# Designing a nanobody against a viral WWE domain-containing protein

The target is a WWE domain-containing protein from a viral metagenome, and the sequence used may be just one domain of it. The site is a mostly helical surface that mixes hydrophobic and charged side chains. All structures and binding effects here are computed, and none has been measured.

Target sequence: MENLNIVSGENKIILNKEQCIEVEIKFNVSKYGKKWSHIGDKLYYFSNPRNDEDKHNVIQLNSEEFSFIKTFIKE

Starting nanobody: QVQLQESGGGLVQAGGSLRLSCVASGRIPSDTAMVWFRQAPGKERKFVAAIGELGTSYAESVKGRFTISRDNAKNTVHLQMNSLKPEDTAVYYCHSQNRRLGTAYWGKGTQVTVSS

Predicted complex (target, then binder):
């Protein structure tokens, strides 16, 4: 499985499948899980694509979204 | 509506093992993620392990020591916890979530205490 690239300007985080699973779950129960549901959708459906669009290995985030997601990458 | 009930918690010495179980009251679709979280006193709830159609995932702090497994016939998920450390002390919560259905459920939690 390819890695997911999470990008904001020149900043980049790369997640493998296991990390996408973990981050999606943690994001879903967080305070922004509903507000930024497109992030949860991408984390989930990249690993279990419904269509060719879901297979795209890049998601562009604004700086606020990126900073929040970054908090889930390390325990 | 699904209810989740954890069991298997207790007091154990460091280096010991415990096996947690979570039984669901109703049918759990195969594309549902079953998850363990834990919460130490005064801290936020933290991810431990997940199992679902997409595979398994473990928090880095438990890799190699904890194993998640699922018995679909019994609507049960297990967490085998080996080589326990005092920092594993927490209330362990069973959680289920299904993105397709938009559902999420939490158990009441089971206390795990690891003494040195």
């Amino acid at each position: 499985m390819e890695n997911l690239n999470i990008v904001s300007g020149e900043n980049k985080i790369i997640l493998n499948k296991e990390q996408c699973i973990e981050v999606e779950i943690k994001f879903n129960v967080s305070k922004y899980g509903k507000k930024w549901s497109h992030i949860g959708d991408k984390l989930y459906y990249f690993s279990n694509p419904r269509n060719d669009e879901d297979k795209h290995n890049v998601i562009q985030l604004n700086s606020e979204e990126f900073s929040f997601i970054k908090t889930f990458i390390k325990e | 509506q699904v209810q989740l009930q954890e069991s298997g918690g207790g007091l154990v010495q460091a280096g010991g093992s415990l096996r947690l179980s979570c039984v669901a009251s109703g049918r759990i679709p195969s594309d549902t993620a079953m998850v363990w979280f834990r919460q130490a006193p005064g801290k936020e709830r933290k991810f431990v392990a997940a199992i679902g159609e997409l595979g398994t995932s473990y928090a880095e702090s438990v890799k190699g020591r904890f194993t998640i497994s699922r018995d679909n016939a019994k609507n049960t998920v297990h967490l085998q916890m080996n080589s326990l450390k005092p920092e594993d002390t927490a209330v362990y919560y069973c959680h289920s979530q299904n993105r397709r259905l938009g559902t999420a459920y939490w158990g009441k939690g089971t206390q795990v205490t690891v003494s040195s």

Residues are numbered sequentially along each chain, not by an antibody scheme. Each variant is made from, and compared with, the best design so far, called the working design. Substitutions are always in the binder.

## Arg99→Tyr

Would you estimate that Arg99→Tyr improves, impairs or maintains binding? It likely impairs it severely. In CDR3, Arg99 forms salt bridges with the target's Glu24 and Asp41 and lies against Gly40, Tyr44 and Tyr45. With tyrosine, no reliable complex emerges, plausibly because a neutral ring cannot pair with those acids.

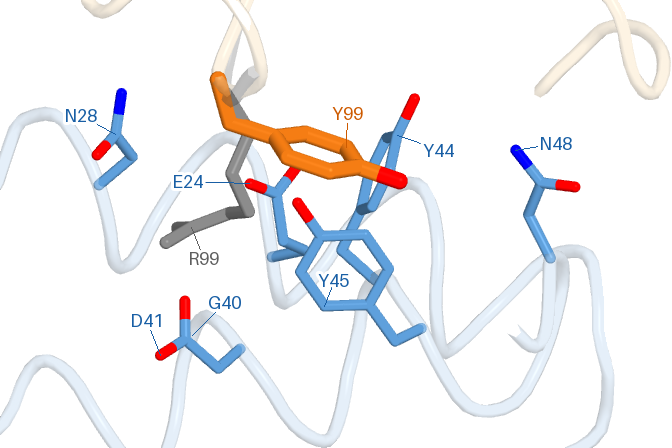
Arg99→Tyr overlaid on the earlier pose near target Glu24, Asp41 and Tyr44, with the old side chain gray, the new one orange and target residues blue. Dashes in these pictures mark polar contacts in a single prediction; some don't hold up in repeat predictions, and the text doesn't count them.

## Ala59→Lys

Is Ala59→Lys deleterious to binding? Yes, it is predicted to be strongly deleterious. Ala59, in CDR2, has no lasting contact with the target, yet lysine leaves the binding mode uncertain. The contacts do not explain this loss.

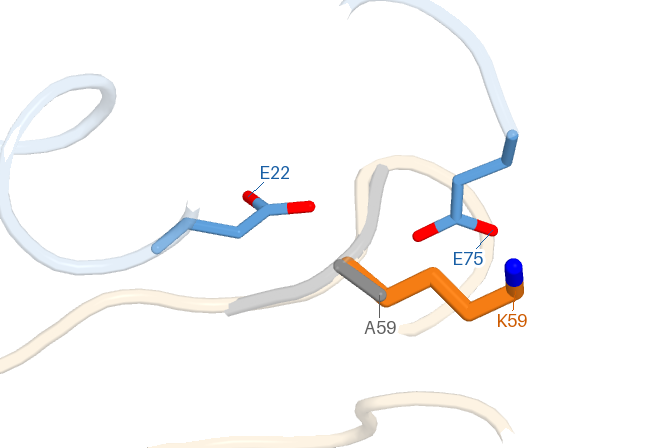
Ala59→Lys overlaid on the earlier pose, with target Glu22 and Glu75.

## Asp31→Pro/Ala50→Arg/Ala59→Ser

Is Asp31→Pro/Ala50→Arg/Ala59→Ser an upgrade? No, it is a predicted downgrade. In CDR1, Pro31 loses the faint touch Asp31 had on the target's Tyr44. In CDR2, Arg50 rests on target Ile21 where alanine grazed Ile25, and Ser59 brushes Glu18.

The binder shifts: its Phe47 trades target Lys26 for Ile21, and its Leu54 leaves Ile21 and Ser47. The bulky arginine may force this move, but the substitutions cannot be judged separately.

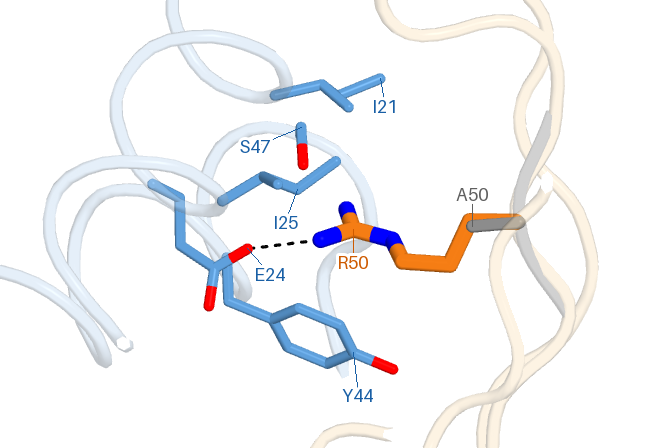
Ala50→Arg near target Ile21 and Ile25, with the old binder overlaid on the new pose.

## Ser57→Arg

What consequence does Ser57→Arg have for binding? Predicted binding becomes much weaker. Ser57, in CDR2, hydrogen-bonds to the backbone of the target's Glu18 and sits against Ile21. Arginine gives no dependable pose, suggesting that a long side chain lacks room so close to the helix.

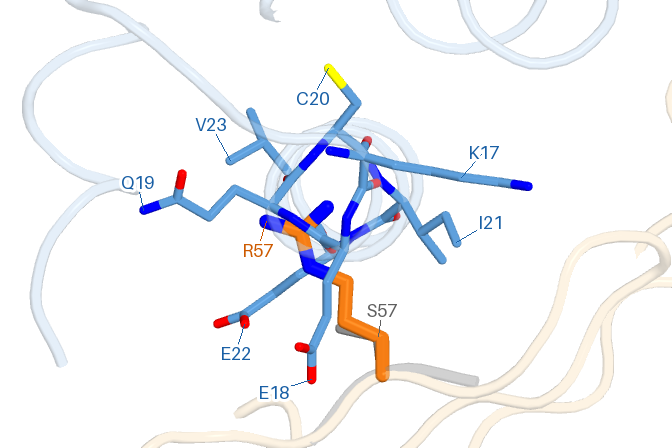
Ser57→Arg overlaid on the earlier pose, with target Glu18, Ile21 and Glu22.

## Val35→Lys/Ser57→Lys/Ala59→His

Should Val35→Lys/Ser57→Lys/Ala59→His improve, impair or maintain binding? It likely impairs it greatly, and no convincing complex forms. Val35, in CDR1, normally meets the target's Ile25, an unfavorable neighbor for a charge. Lys57 may crowd the helix, while His59 replaces a residue without stable contacts. Any of them could contribute.

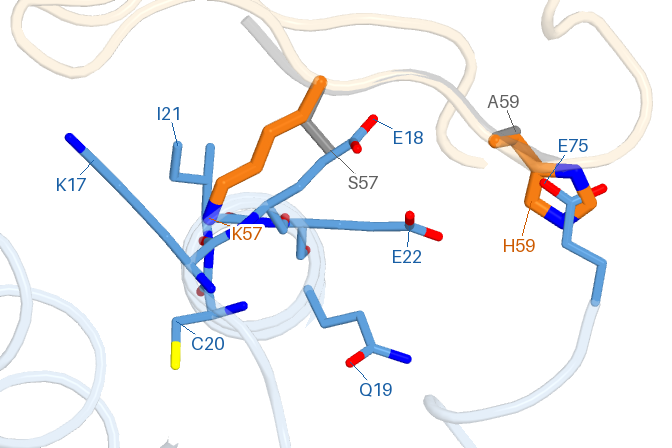
Ser57→Lys/Ala59→His overlaid on the earlier pose, with target Glu18, Ile21, Glu22 and Glu75.

## Gln97→Pro

Is Gln97→Pro deleterious? Yes, severely so in the prediction. Gln97, in CDR3, lies against the target's Ile25 and Asn28 and hydrogen-bonds to the latter. Proline cannot make that side-chain bond and restricts the backbone, either of which could explain why no clear pose remains.

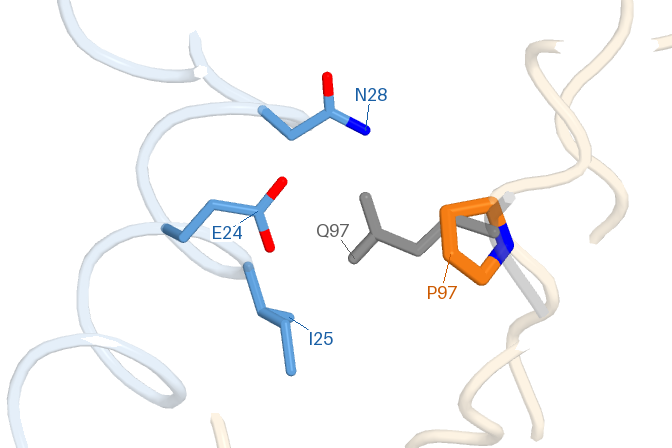
Gln97→Pro overlaid on the earlier pose, with target Glu24, Ile25 and Asn28.

## Leu54→Asp/Gly55→Asp/Ser57→Met

Is Leu54→Asp/Gly55→Asp/Ser57→Met an upgrade? No, it is a large predicted downgrade. Leu54, in CDR2, touches the target's Ile21, Tyr44, Ser47 and Asn48, and its backbone bonds to Lys17. Gly55 only skims Ile21. The variant has no trustworthy placement, perhaps because it brings charges beside Ile21 and lengthens residue 57.

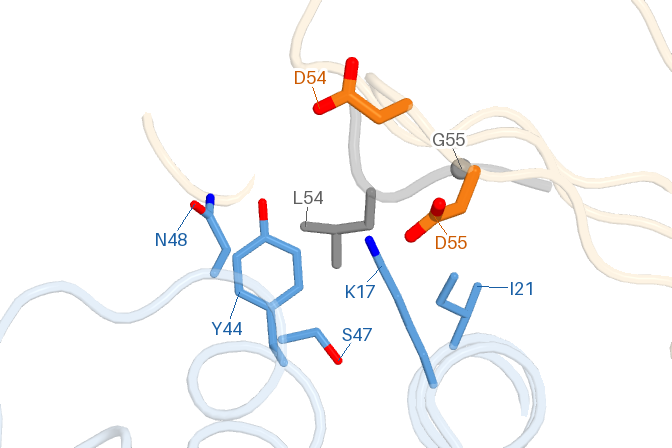
Leu54→Asp/Gly55→Asp overlaid on the earlier pose, with target Lys17, Ile21, Tyr44 and Asn48.

## Arg99→Lys

What does Arg99→Lys do to binding? Computed binding becomes far weaker, with no reliable pose. Lysine keeps the positive charge, so charge alone seems insufficient. Arginine's broad guanidinium group can probably span the target's Glu24 and Asp41 in a way that a single amine cannot.

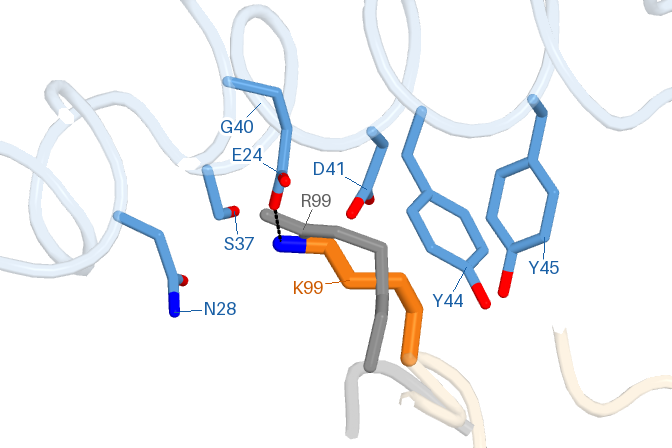
Arg99→Lys, with target Glu24, Asp41, Tyr44 and Tyr45.

## Val35→Thr

Would you expect Val35→Thr to improve, impair or maintain binding? It likely impairs it. Threonine still meets the target's Ile25, but the binder's Gln97 no longer does. The shape is similar to valine's, so the likely cost is a hydroxyl replacing a methyl at a hydrophobic contact.

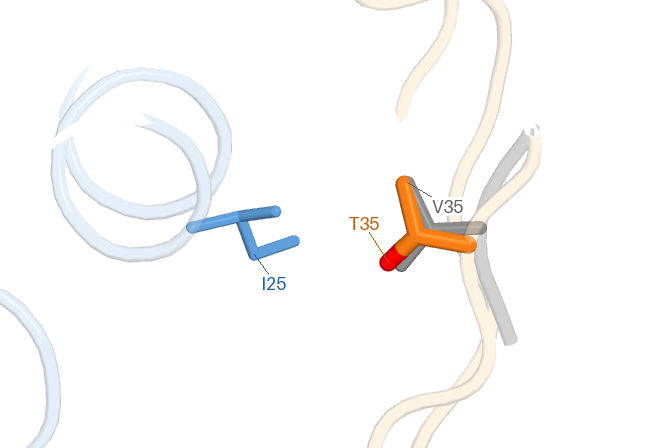
Val35→Thr beside target Ile25.

## Leu54→Tyr/Gln97→Arg/Gly102→Asn

Is Leu54→Tyr/Gln97→Arg/Gly102→Asn deleterious? Yes, the predicted harm is large, and the complex is no longer well defined. Tyr54 adds bulk near the target's Ile21 and Tyr44, and Arg97 replaces the amide that bonds to target Asn28. Gly102, in CDR3, has no persistent contact to lose. Which change matters most is unresolved.

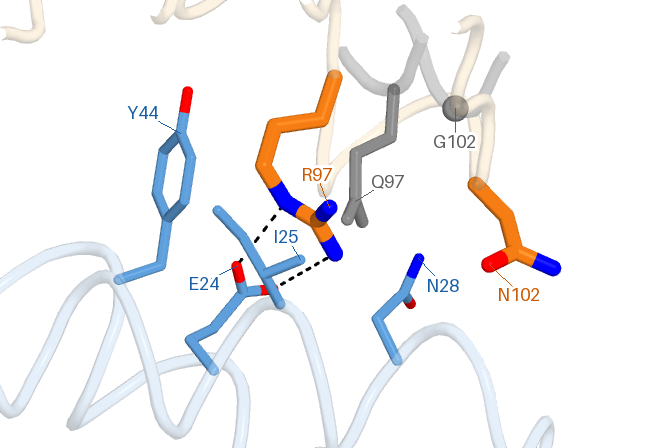
Gln97→Arg/Gly102→Asn, with target Glu24, Ile25, Asn28 and Tyr44.

## Leu54→Gly

Is Leu54→Gly an upgrade? Yes, it is a predicted upgrade, and this variant becomes the working design. Leucine's packing and its backbone bond to the target's Lys17 disappear, and the binder's Arg99 loses touch with target Tyr45. In exchange, the Gly54 backbone hydrogen-bonds to target Asn48. Glycine's flexibility may let the loop settle into a fit worth more than the lost packing.

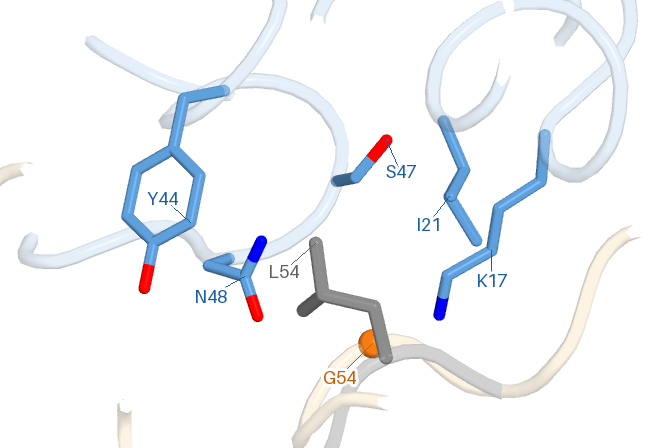
Leu54→Gly, with target Lys17, Ile21, Tyr44 and Asn48.

## Gln97→Lys

What consequence does Gln97→Lys have for binding? Modelled binding becomes much weaker. In the working design, Gln97 touches and hydrogen-bonds to both Asn28 and Ile25 of the target, the latter through that residue's backbone. Lysine yields no credible pose. As with proline, losing an amide that can both donate and accept hydrogen bonds is a plausible cause.

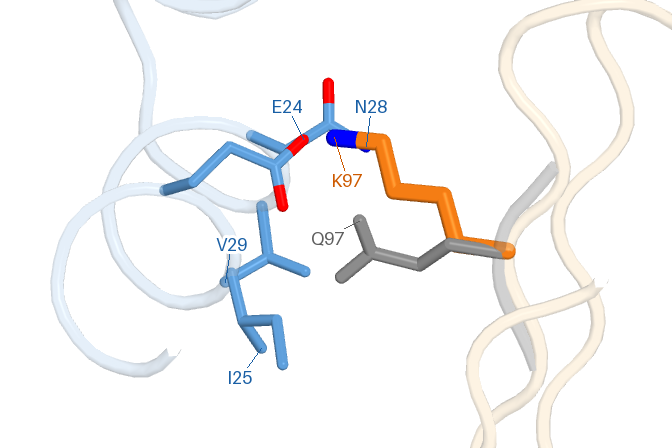
Gln97→Lys overlaid on the earlier pose, with target Glu24, Ile25 and Asn28.

## Val35→Ile/Tyr58→Glu/Arg99→Lys

Is Val35→Ile/Tyr58→Glu/Arg99→Lys expected to improve, impair or maintain binding? It likely impairs it heavily, leaving no settled pose. Ile35 enlarges the side chain facing the target's Ile25. Glu58 puts an acid in CDR2 where the Tyr58 backbone bonds to target Glu18. Arg99, which now also bonds to target Asn28, is gone. Lys99 was very costly alone, so little can be inferred about the other two.

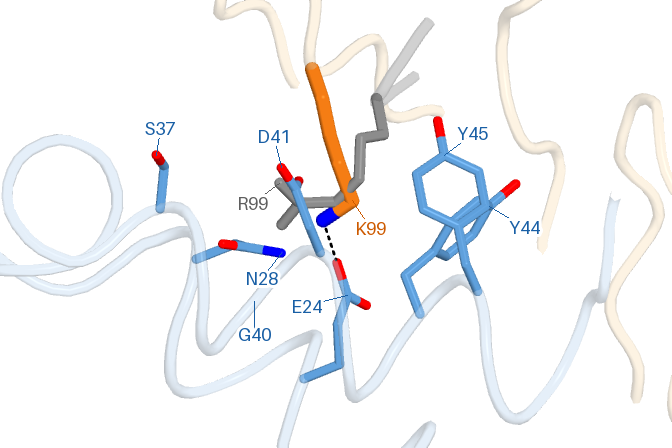
Arg99→Lys, with target Glu24, Asn28, Asp41 and Tyr44.

## Ser57→Arg, revisited

Is Ser57→Arg deleterious in the working design, with glycine at 54? Yes, it is again predicted to be strongly deleterious. Serine keeps its backbone partner at the target's Glu18 and nestles against Glu18 and Ile21, whereas arginine leaves the pose undetermined. Nearby target acids apparently cannot make up for its size.

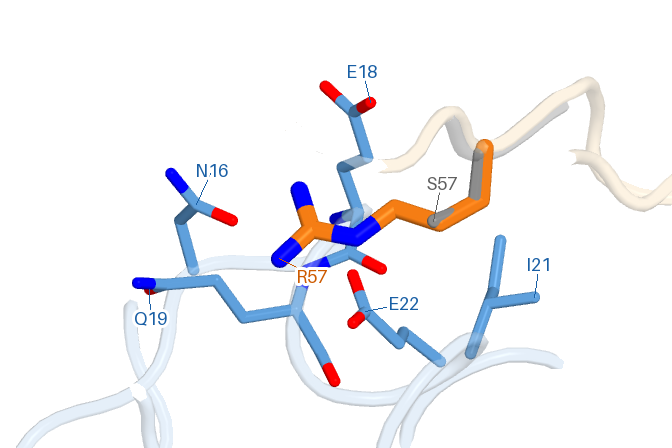
Ser57→Arg overlaid on the earlier pose, with target Glu18, Ile21 and Glu22.

## Gly55→Asp/Ser57→Asp/Tyr58→Asn

Is Gly55→Asp/Ser57→Asp/Tyr58→Asn an upgrade? No, it is a steep predicted downgrade, without a convincing complex. Gly55 and Ser57 sit by the target's Ile21, and residues 57 and 58 bond to Glu18. Repulsion between the aspartates and target Glu18 and Glu22 is plausible, though crowding or loss of the ring at 58 may also matter.

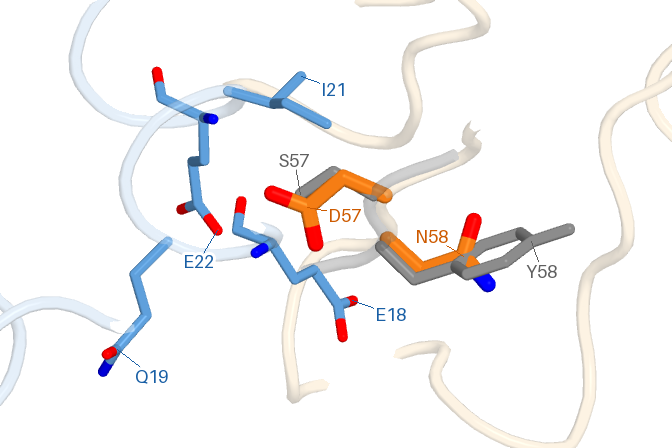
Ser57→Asp/Tyr58→Asn overlaid on the earlier pose, with target Glu18, Ile21 and Glu22.

## Gly52→Thr/Ser57→Ala/Tyr58→Phe

What consequence does Gly52→Thr/Ser57→Ala/Tyr58→Phe have for binding? Predicted binding becomes much stronger, and these CDR2 substitutions are kept. Gly52 had no stable contact, but Thr52 lies against the target's Tyr44 and hydrogen-bonds to Asn48. Ala57 gives up serine's hydrogen bond while fitting against target Glu18, Ile21 and now Glu22. Phe58 preserves the backbone bond to Glu18.

Elsewhere, the binder's Asp31 backbone bonds to target Tyr44, Arg99 bonds to the backbone of target Ser37, and Gln97 stops packing against Ile25. Closer fit and new polar contacts probably explain the gain, but no single substitution can be credited.

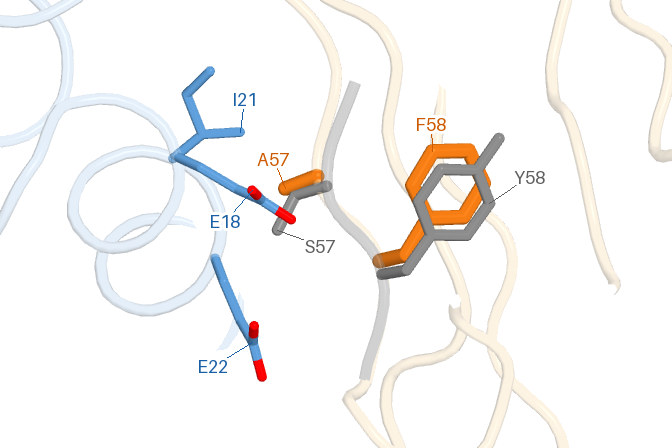
Ser57→Ala/Tyr58→Phe, with target Glu18, Ile21 and Glu22.

## What this target wants

The best design carries Gly52→Thr/Leu54→Gly/Ser57→Ala/Tyr58→Phe. Its interface is modelled with confidence, and its predicted binding is far better than that of the starting nanobody.

Final sequence: QVQLQESGGGLVQAGGSLRLSCVASGRIPSDTAMVWFRQAPGKERKFVAAITEGGTAFAESVKGRFTISRDNAKNTVHLQMNSLKPEDTAVYYCHSQNRRLGTAYWGKGTQVTVSS

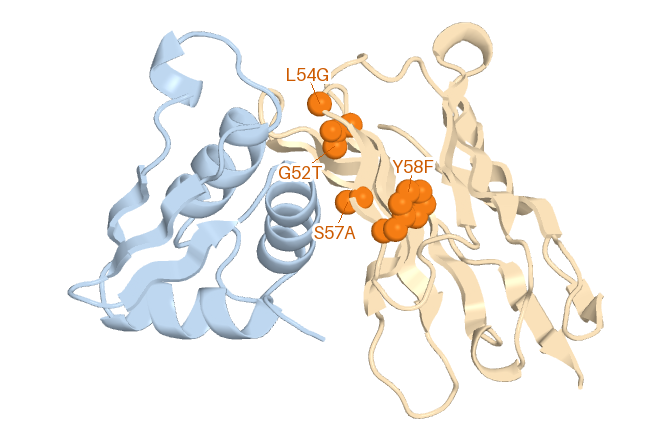
The final complex, with the target pale blue, the binder pale orange and side chains that differ from the start as orange spheres.

In CDR3, the predictions favor arginine at 99, bridging the target's Glu24 and Asp41, and glutamine at 97, bonding to Glu24 and Asn28. They favor nonpolar valine at 35 against target Ile25. The binder's Phe37, Phe47, His95 and Trp106 complete the packing around target Ile25 and Val29, and its Lys63 pairs with Glu18, though these positions were never varied.

In CDR2, the predictions favor a compact loop that bonds through its backbone to the target's Lys17, Glu18 and Asn48. That means glycine at 54 and a small residue at 57, with Thr52, Ala57 and Phe58 supported as a set. They argue against replacing Arg99 or Gln97, even with lysine, and against a polar residue at 35, long side chains at 57, lysine at 59 and clusters of acids in CDR2.